Minibinder mutations against a CinA C-terminal domain-containing protein

The target is a CinA C-terminal domain-containing protein from Candidatus Lokiarchaeota.

Target sequence: MLIYSMEDITDELIELARTVISELTSKHITLAVAESATGGYLSHILTSVDGSSKVFVGGVVAYSAYVKNTIFNVDFDIINDYGAISAETTEALLNGLKKKISTDLRIAITGVAGSYSMDGKPRGLMYLGIGTPSCNKIEEIQFYGTRLEIKQQSVKRTLEFLLEESETF

Starting binder: RVLEIAIPIPDELRARIVVARIIMRSDGRQDHIFDLPDGSRVVVRARPDADGRIRATIYRDGEEIAERTEDELEEALRALR

Modelled complex:
Amino acid sequence: MLIYSMEDITDELIELARTVISELTSKHITLAVAESATGGYLSHILTSVDGSSKVFVGGVVAYSAYVKNTIFNVDFDIINDYGAISAETTEALLNGLKKKISTDLRIAITGVAGSYSMDGKPRGLMYLGIGTPSCNKIEEIQFYGTRLEIKQQSVKRTLEFLLEESETF
Amino acid sequence: RVLEIAIPIPDELRARIVVARIIMRSDGRQDHIFDLPDGSRVVVRARPDADGRIRATIYRDGEEIAERTEDELEEALRALR
């Protein structure tokens, strides 16, 4: 039996983000993000933490293929060949983000949070990318639930991914 | 550049998987992570070798239990308890 509310989930995410911000601050690690399906929710959660400006440089909601190409120079051939929701496009976002906003860590997120599949991808399929100085890592994972629940799970997993990477930085 | 490596997951293991995740690295390595109903976690860490064949290390709950070549991997996964 689980009892929860929007406030409980939000508090859980903010507390996880507080841990991430604290860890990154202690190691002098900076962070920038490019969000698609999460619509700015990761950035909102991160900036809800006092002192987040020591770590979080900024973010862009690269929602459309046009913005992915125009802001981050994601090649349309990548989007055409693999789709806007793919490991390949997520990595291209990380690379474009690195060139545009130079930080120690980078996050890029693509996926399907809406009611129907996109690019032949099922609803809830998410690509969570993290760029480190040495490599890019893209996690493919299938979530279930409402649009909001998929976004919440994606943000939670991304924060966990960041924490894992900070531990070996 | 990330590349997805397909690993041969036997039907017996596939039927037991609660959550499957793939972490694809730009250096060519990737982890296939399987959470099982008993709470244990299997990780198949795969990479291509110099001639493009798959070499993988299998972990159970963080402990290395096997290293296998492409031809050996499916049977090793079938034998997992």
């Amino acid at each position: 039996m689980l009892i929860y509310s929007m406030e409980d989930i939000t508090d859980e995410l903010i507390e996880l983000a507080r841990t991430v911000i604290s860890e990154l601050t202690s190691k002098h690690i900076t962070l920038a993000v490019a969000e698609s399906a999460t619509g700015g929710y990761l950035s909102h959660i991160l900036t809800s933490v006092d002192g987040s400006s020591k770590v979080f440089v900024g973010g862009v909601v690269a929602y459309s293929a046009y913005v992915k190409n125009t802001i981050f120079n994601v090649d349309f051939d990548i989007i055409n060949d693999y789709g806007a929701i793919s490991a390949e496009t997520t990595e291209a976002l990380l690379n474009g983000l690195k060139k545009k906003i130079s930080t120690d860590l980078r996050i890029a997120i693509t996926g399907v949070a809406g009611s129907y599949s996109m690019d032949g991808k099922p609803r809830g399929l998410m690509y969570l990318g993290i760029g480190t100085p040495s490599c890019n890592k893209i996690e493919e994972i299938q979530f279930y639930g409402t649009r909001l629940e998929i976004k919440q799970q994606s943000v939670k997993r991304t924060l966990e991914f960041l924490l894992e990477e900070s531990e070996t930085f | 550049r990330v590349l997805e490596i397909a690993i041969p997951i036997p039907d017996e293991l596939r039927a037991r998987i609660v959550v499957a995740r793939i972490i694809m690295r730009s250096d060519g390595r990737q982890d296939h992570i399987f959470d099982l109903p008993d709470g244990s976690r299997v990780v198949v860490r795969a990479r291509p070798d110099a001639d493009g064949r798959i070499r993988a290390t299998i972990y159970r709950d963080g402990e290395e239990i096997a290293e296998r070549t492409e031809d050996e991997l499916e049977e090793a996964l079938r034998a997992l308890r």

All structures and outcomes here come from computational prediction of the binding interface, and none is measured.

Candidate 1 carries I22P and S26N. In the starting design, which is the initial baseline, binder I22 sits in the first strand, resting against target E140 and hydrogen bonding with it backbone to backbone. Binder S26, in the following loop, contacts target N136 and hydrogen bonds to its backbone. For this pair, the model expects binding to fall sharply. No reliable bound arrangement emerges, and the baseline stays. Proline lacks the amide hydrogen used in strand pairing, which makes P22 a plausible cause, though N26 may contribute.

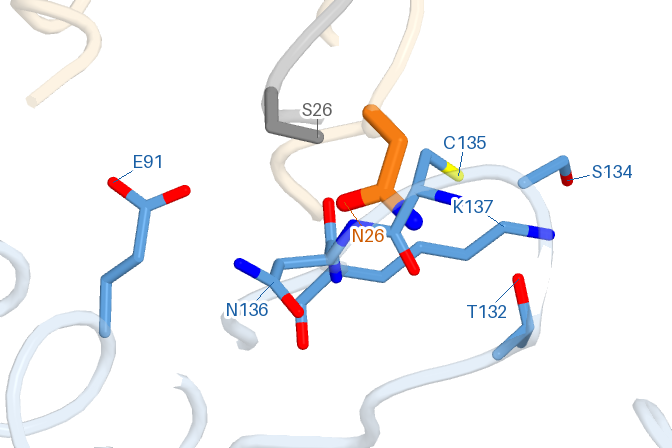
S26N, overlaid on the baseline pose near target E91, C135, N136 and K137, with the old side chain gray, the new one orange and target residues blue. The close-ups each come from a single predicted structure, whose polar contacts are dashed; the discussion ignores those that don't recur across predictions.

Candidate 2 makes two conservative mutations in the first strand, I22L and I23V. Binder I22 lies against target E140, and I23 against target E139. This is predicted to be a poorer binder than the baseline, and it is set aside. L22 keeps the backbone hydrogen bond but loses the packing on E140, V23 still meets E139, and binder V2 loses contact with target I138. Leucine favors strands less than isoleucine does, and valine is a carbon shorter, so either could loosen the fit.

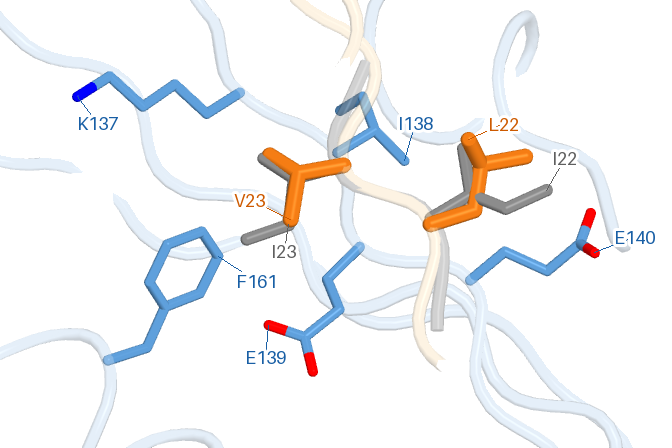
I22L and I23V beside target I138, E139 and E140.

Candidate 3 combines I23R and M24L. Binder I23 contacts target E139, while M24 rests on target A87 and I138 and pairs with the I138 backbone. The binder bearing both underperforms the baseline in the prediction and is dropped. R23 reaches target F161 and forms salt bridges with target E139 and E164, but also approaches the positive target R157. L24 retains only the backbone bond. Repulsion at 23 or lost packing at 24 may outweigh the new salt bridges.

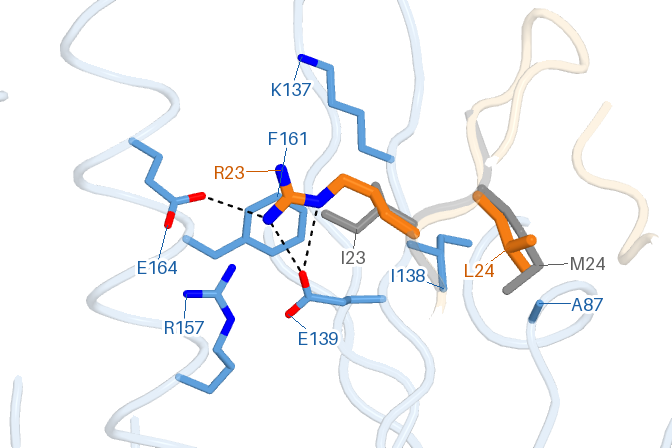
I23R and M24L with target A87, I138, E139, R157, F161 and E164.

Candidate 4 tries V2T and M24E. Binder V2, in the N-terminal loop, nestles against target A87, E91 and I138 and makes a backbone hydrogen bond to E91. M24 shares the A87 and I138 contacts. Here the model expects a large drop in binding. It cannot place the binder with confidence, so neither mutation is kept. Both make a hydrophobic contact more polar, and E24 would put a negative charge near target E140, a likely source of repulsion.

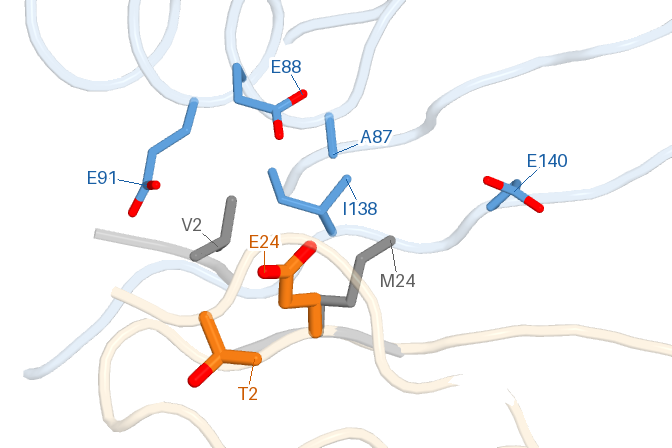
M24E and V2T near target A87, E88, E91, I138 and E140.

Candidate 5 is V2Y alone, replacing the binder valine that sits against target A87, E91 and I138. It is predicted to bind less well than the baseline, which stands. Y2 keeps those neighbors, adds target E88 and hydrogen bonds to E91, but binder S26 no longer packs against target N136. The large ring may be accommodated only by shifting the binder at some cost elsewhere.

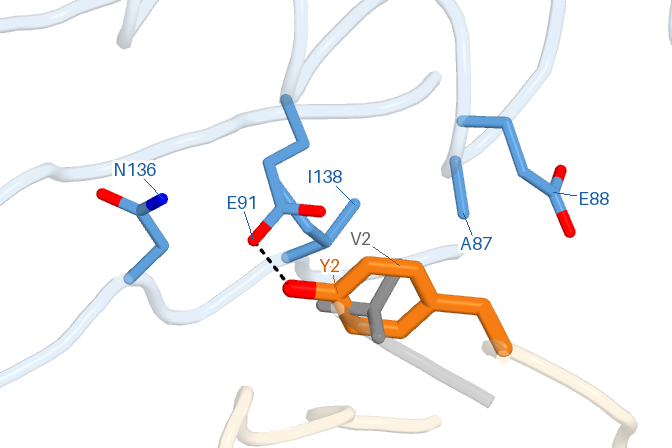
V2Y among target A87, E88, E91, N136 and I138.

Candidate 6 introduces A20Y in the first strand, where the binder alanine only grazes target E140. The binder bearing it is predicted to perform like the baseline, and the mutation is not taken up. Y20 makes the same marginal contact, so the extra bulk apparently finds nothing useful to rest on.

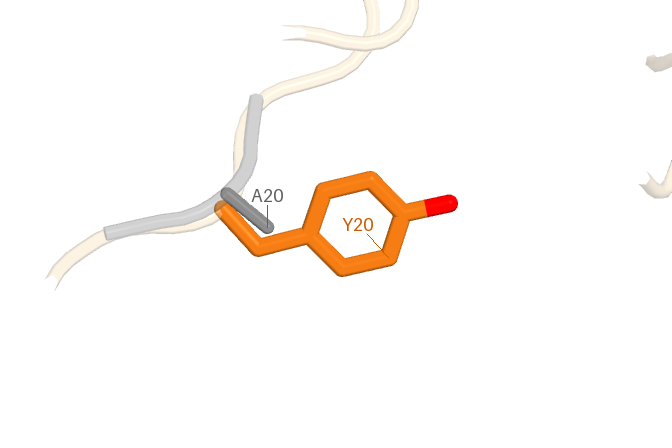
A20Y, with no target residue near enough to be drawn.

Candidate 7 is R1K. The binder's N-terminal arginine brushes target I78, Y82 and E91. For R1K, the model expects binding to hold, and the baseline keeps R1. K1 touches only E91, and lightly. The swap preserves the charge, and the faint contacts it gives up seem to matter little.

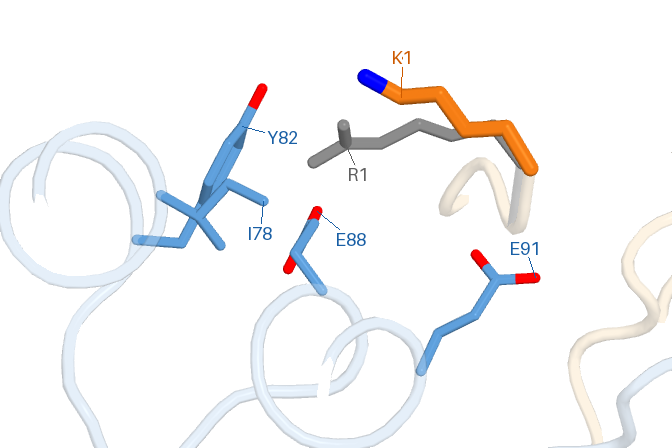
R1K near target I78, Y82, E88 and E91.

Candidate 8 pairs E4R with M24R. Binder E4, in the N-terminal loop, lies close to the similarly charged target E140. M24 leans on target A87 and I138. The result is expected to be a better binder, and it becomes the baseline with both mutations. R4 forms a salt bridge with target E88. R24 gives up the methionine's packing, keeps the backbone bond to I138 and forms a salt bridge with E140. Binder V2 also trades its I138 contact for one with E88. Replacing a repulsion with two attractions plausibly suits this acidic surface, though this candidate cannot divide the credit.

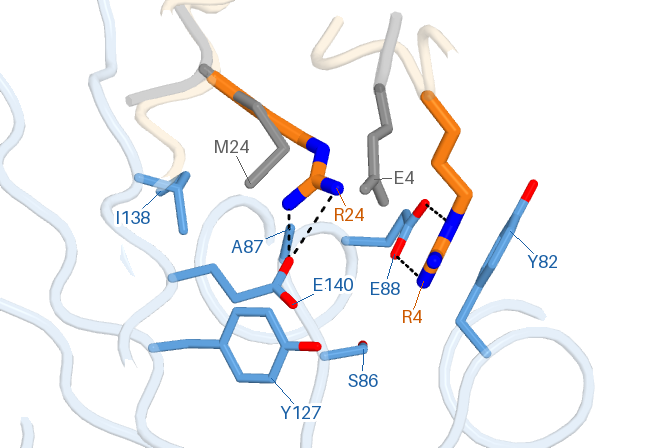
M24R and E4R with target A87, E88, I138 and E140.

Candidate 9 brings V2I and A20L. Binder V2 now contacts target A87, E88 and E91, with its backbone bond to E91, and A20 skims target I141. The binder bearing these outperforms the baseline in the model, and both mutations carry forward. I2 rests on A87 and E88 and no longer bonds to E91, while L20 lightly touches target E140 and I141. The contacts do not clearly explain the gain. A slightly larger aliphatic side chain may fit better at either position.

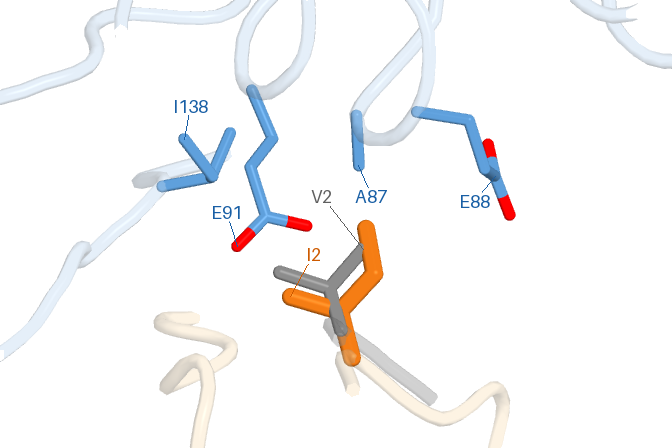
V2I beside target A87, E88, E91 and I138.

Candidate 10 is the single mutation I23T, at the binder strand position that lies against target E139. The model expects binding to fall steeply. It finds no trustworthy placement for the complex, and I23 stays. Threonine is branched like isoleucine but smaller and polar, so the position seems to need hydrophobic bulk, whether for the interface or for holding the strand in shape. That would also fit the predicted losses in the candidates containing V23 and R23.

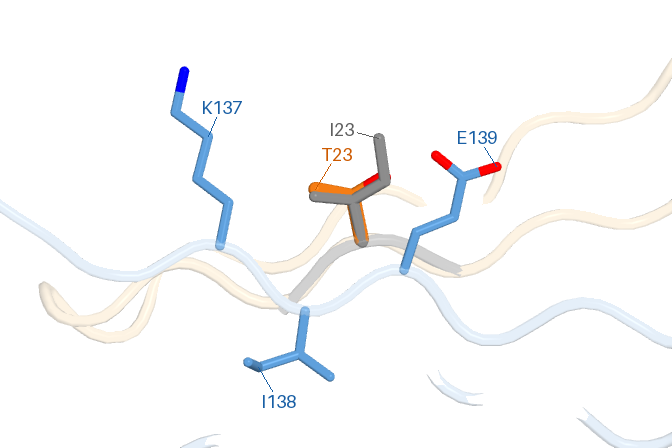
I23T, overlaid on the baseline pose by target K137, I138 and E139.

Candidate 11 combines I2V and R24L. Binder I2 sits on target A87 and E88, and R24 has its backbone bond to target I138 and salt bridge with target E140. This is modelled as a far poorer binder than the baseline, and it is discarded. V2 contacts A87 and regains its packing and backbone bond with target E91. L24 keeps only the backbone bond, and binder R25 loses its packing against target K137. Leucine offers neither the arginine's charge nor the methionine's packing, which probably accounts for part of the loss.

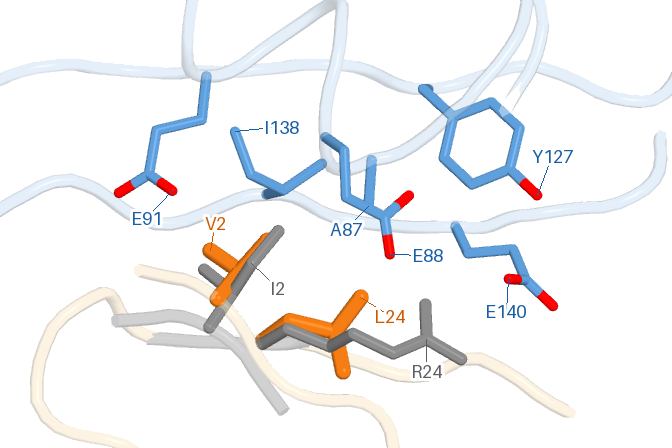
R24L and I2V with target A87, E88, E91, I138 and E140.

Candidate 12 tests D31A in the binder's second strand and T57V in its fourth. Neither original residue makes a consistent contact with the target. The binder bearing them is modelled as matching the baseline, which remains unchanged. A31 and V57 also stay clear of the target, the likely reason they make little difference.

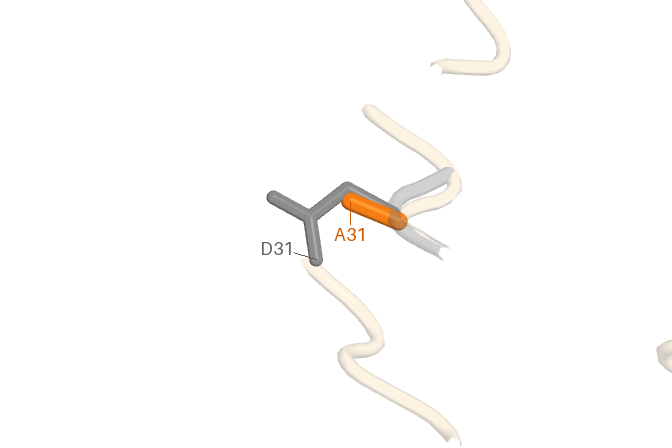
D31A, with no target residue close enough to appear.

Candidate 13 carries R21A and S26E. Binder R21, in the first strand, lies along target E139 and I141 and forms a salt bridge with E139, despite the nearby positive charge of target R157. S26 contacts target N136 and bonds to its backbone. For these mutations, the model expects much weaker binding, and neither is retained. The binder adopts a different pose, with A21 against target F143 and E26 hydrogen bonded to the backbone of target I138. Positions 21 and 26 flank the paired segment, so altering both may remove what keeps it in register.

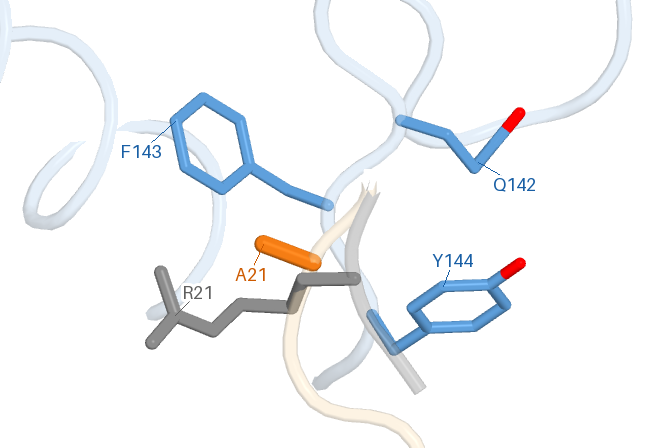
R21A, with the previous binder laid onto the new pose near target Q142, F143 and Y144.

Candidate 14 is R24M alone, restoring the starting residue where the binder arginine pairs with the target I138 backbone and forms a salt bridge with target E140. It is predicted to be a weaker binder than the baseline, so R24 stays. M24 keeps the backbone bond and packs against target A87, Y127 and I138. Binder I2 gains a contact with I138, and binder R4 picks up a salt bridge to E140. These additions do not compensate. This isolates a predicted benefit of arginine over methionine at 24, probably from its own pairing with E140.

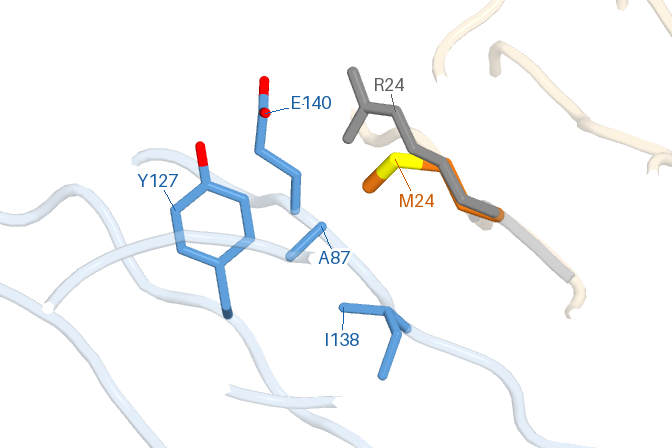
R24M among target A87, Y127, I138 and E140.

Candidate 15 is R25S. Binder R25, at the end of the first strand, presses against target K137, bringing two positive charges together. The binder bearing S25 is predicted to outperform the baseline and replaces it. The serine only brushes target N136 and K137. Relief of the repulsion is the likely reason, although binder R29, in the second strand, now lies near K137, so some like-charge proximity remains.

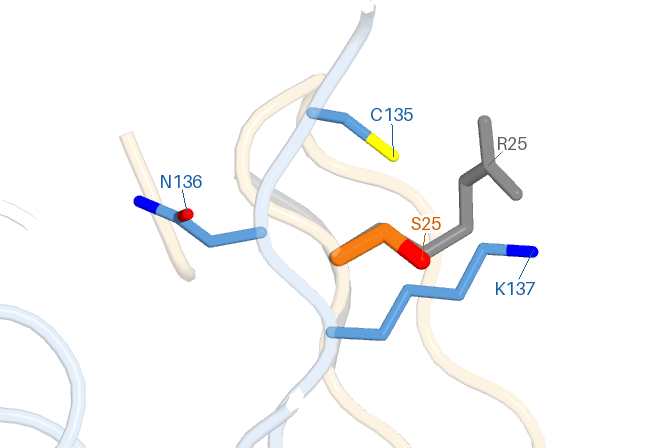
R25S next to target C135, N136 and K137.

Candidate 16 makes I2V and R4K in the N-terminal loop. Binder I2 rests on target A87 and E88, and R4 forms a salt bridge with E88. The model expects binding to fall, and the baseline is retained. K4 preserves the salt bridge, while V2 makes a backbone bond to target E91 but loses the packing. The lost packing may be the cost, though lysine could also be a less effective partner for E88.

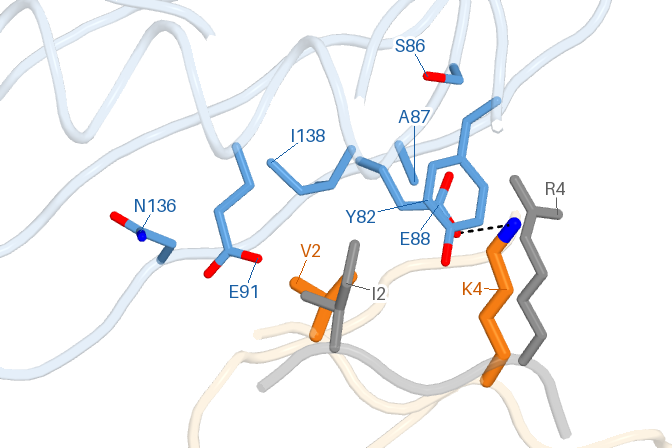
I2V and R4K near target A87, E88 and E91.

Candidate 17 combines L20I and R21Y. Binder L20 grazes target E140 and I141, and R21 contacts target E139 and I141, with a salt bridge to E139. This variant is expected to bind far less well than the baseline and is not kept. I20 has no lasting target contact. Y21 still lies against E139 and I141 but cannot form the salt bridge, and binder I2 moves from target A87 and E88 to target E91. As with R21A, the missing charge is a reasonable suspect, but neither replacement is tested alone.

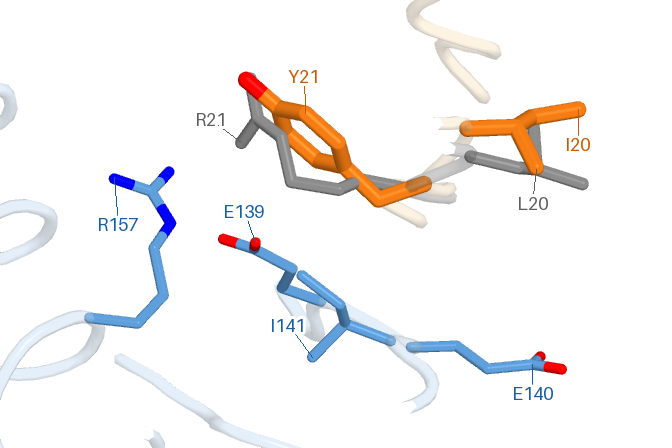
R21Y and L20I beside target E139, E140, I141 and R157.

Candidate 18 pairs R24K with S26N. Binder R24 bonds to the target I138 backbone and forms a salt bridge with target E140, while S26 contacts target N136 and bonds to its backbone. The binder bearing both underperforms the baseline by a wide margin in the prediction, and it is dropped. K24 keeps both interactions. N26 keeps those with N136, adds packing on target C135 and hydrogen bonds to target E91. Binder I2 again leaves target A87 and E88 for E91, and binder R4 gains a contact with target Y82. The contacts offer little explanation for so large a loss, although displacement of the N-terminal loop may play a part.

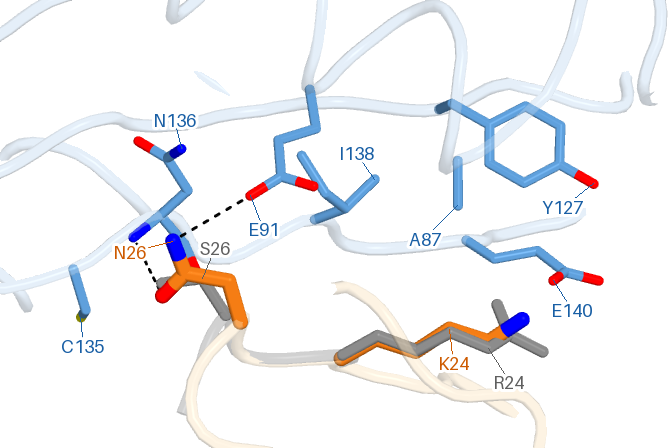
R24K and S26N with target E91, C135, N136, I138 and E140.

The best design overall is candidate 15, carrying V2I, E4R, A20L, M24R and R25S. It is predicted to bind far better than the starting design, and its modelled interface is confident.

Final binder: RILRIAIPIPDELRARIVVLRIIRSSDGRQDHIFDLPDGSRVVVRARPDADGRIRATIYRDGEEIAERTEDELEEALRALR

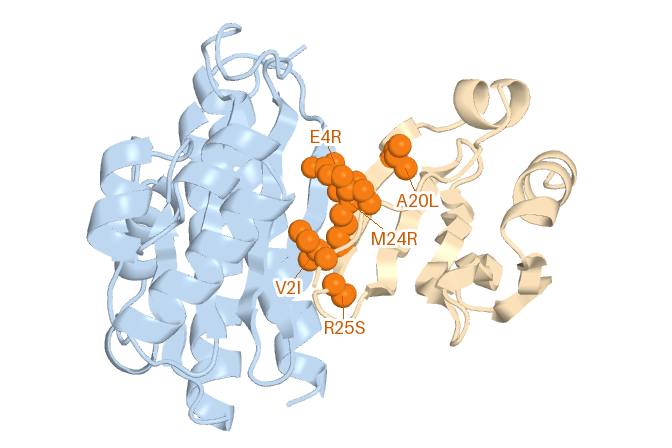
The whole final complex, with the target pale blue, the binder pale orange and the side chains that differ from the start as orange spheres.

For this target, the predictions favor a binder strand that pairs with the target strand, through backbone hydrogen bonds from binder 22 to target E140, binder 24 to target I138 and binder 26 to target N136. They favor isoleucine at binder 22 and 23, with the clearest evidence at 23, where threonine alone brings a large predicted loss. Proline at 22 is best avoided. Serine is preferred at binder 26, although its replacements all come with a second mutation.

The favored charges complement the target locally: arginine at binder 4 for target E88, at 21 for target E139 and at 24 for target E140. Only the arginine at 24 is supported by a single mutation, and the candidates with lysine at 4 or 24 are predicted to bind more weakly despite keeping the salt bridges. At binder 25, beside target K137, small neutral serine is favored over arginine. Binder 2 appears best served by a medium aliphatic residue such as isoleucine against target A87 and E88, while the substitutions tried at binder 1, 31 and 57 make little difference and the role of L20 remains uncertain. The predictions argue against acidic residues near target E140, a bulky ring at binder 2, and counting on extra contacts alone to strengthen binding.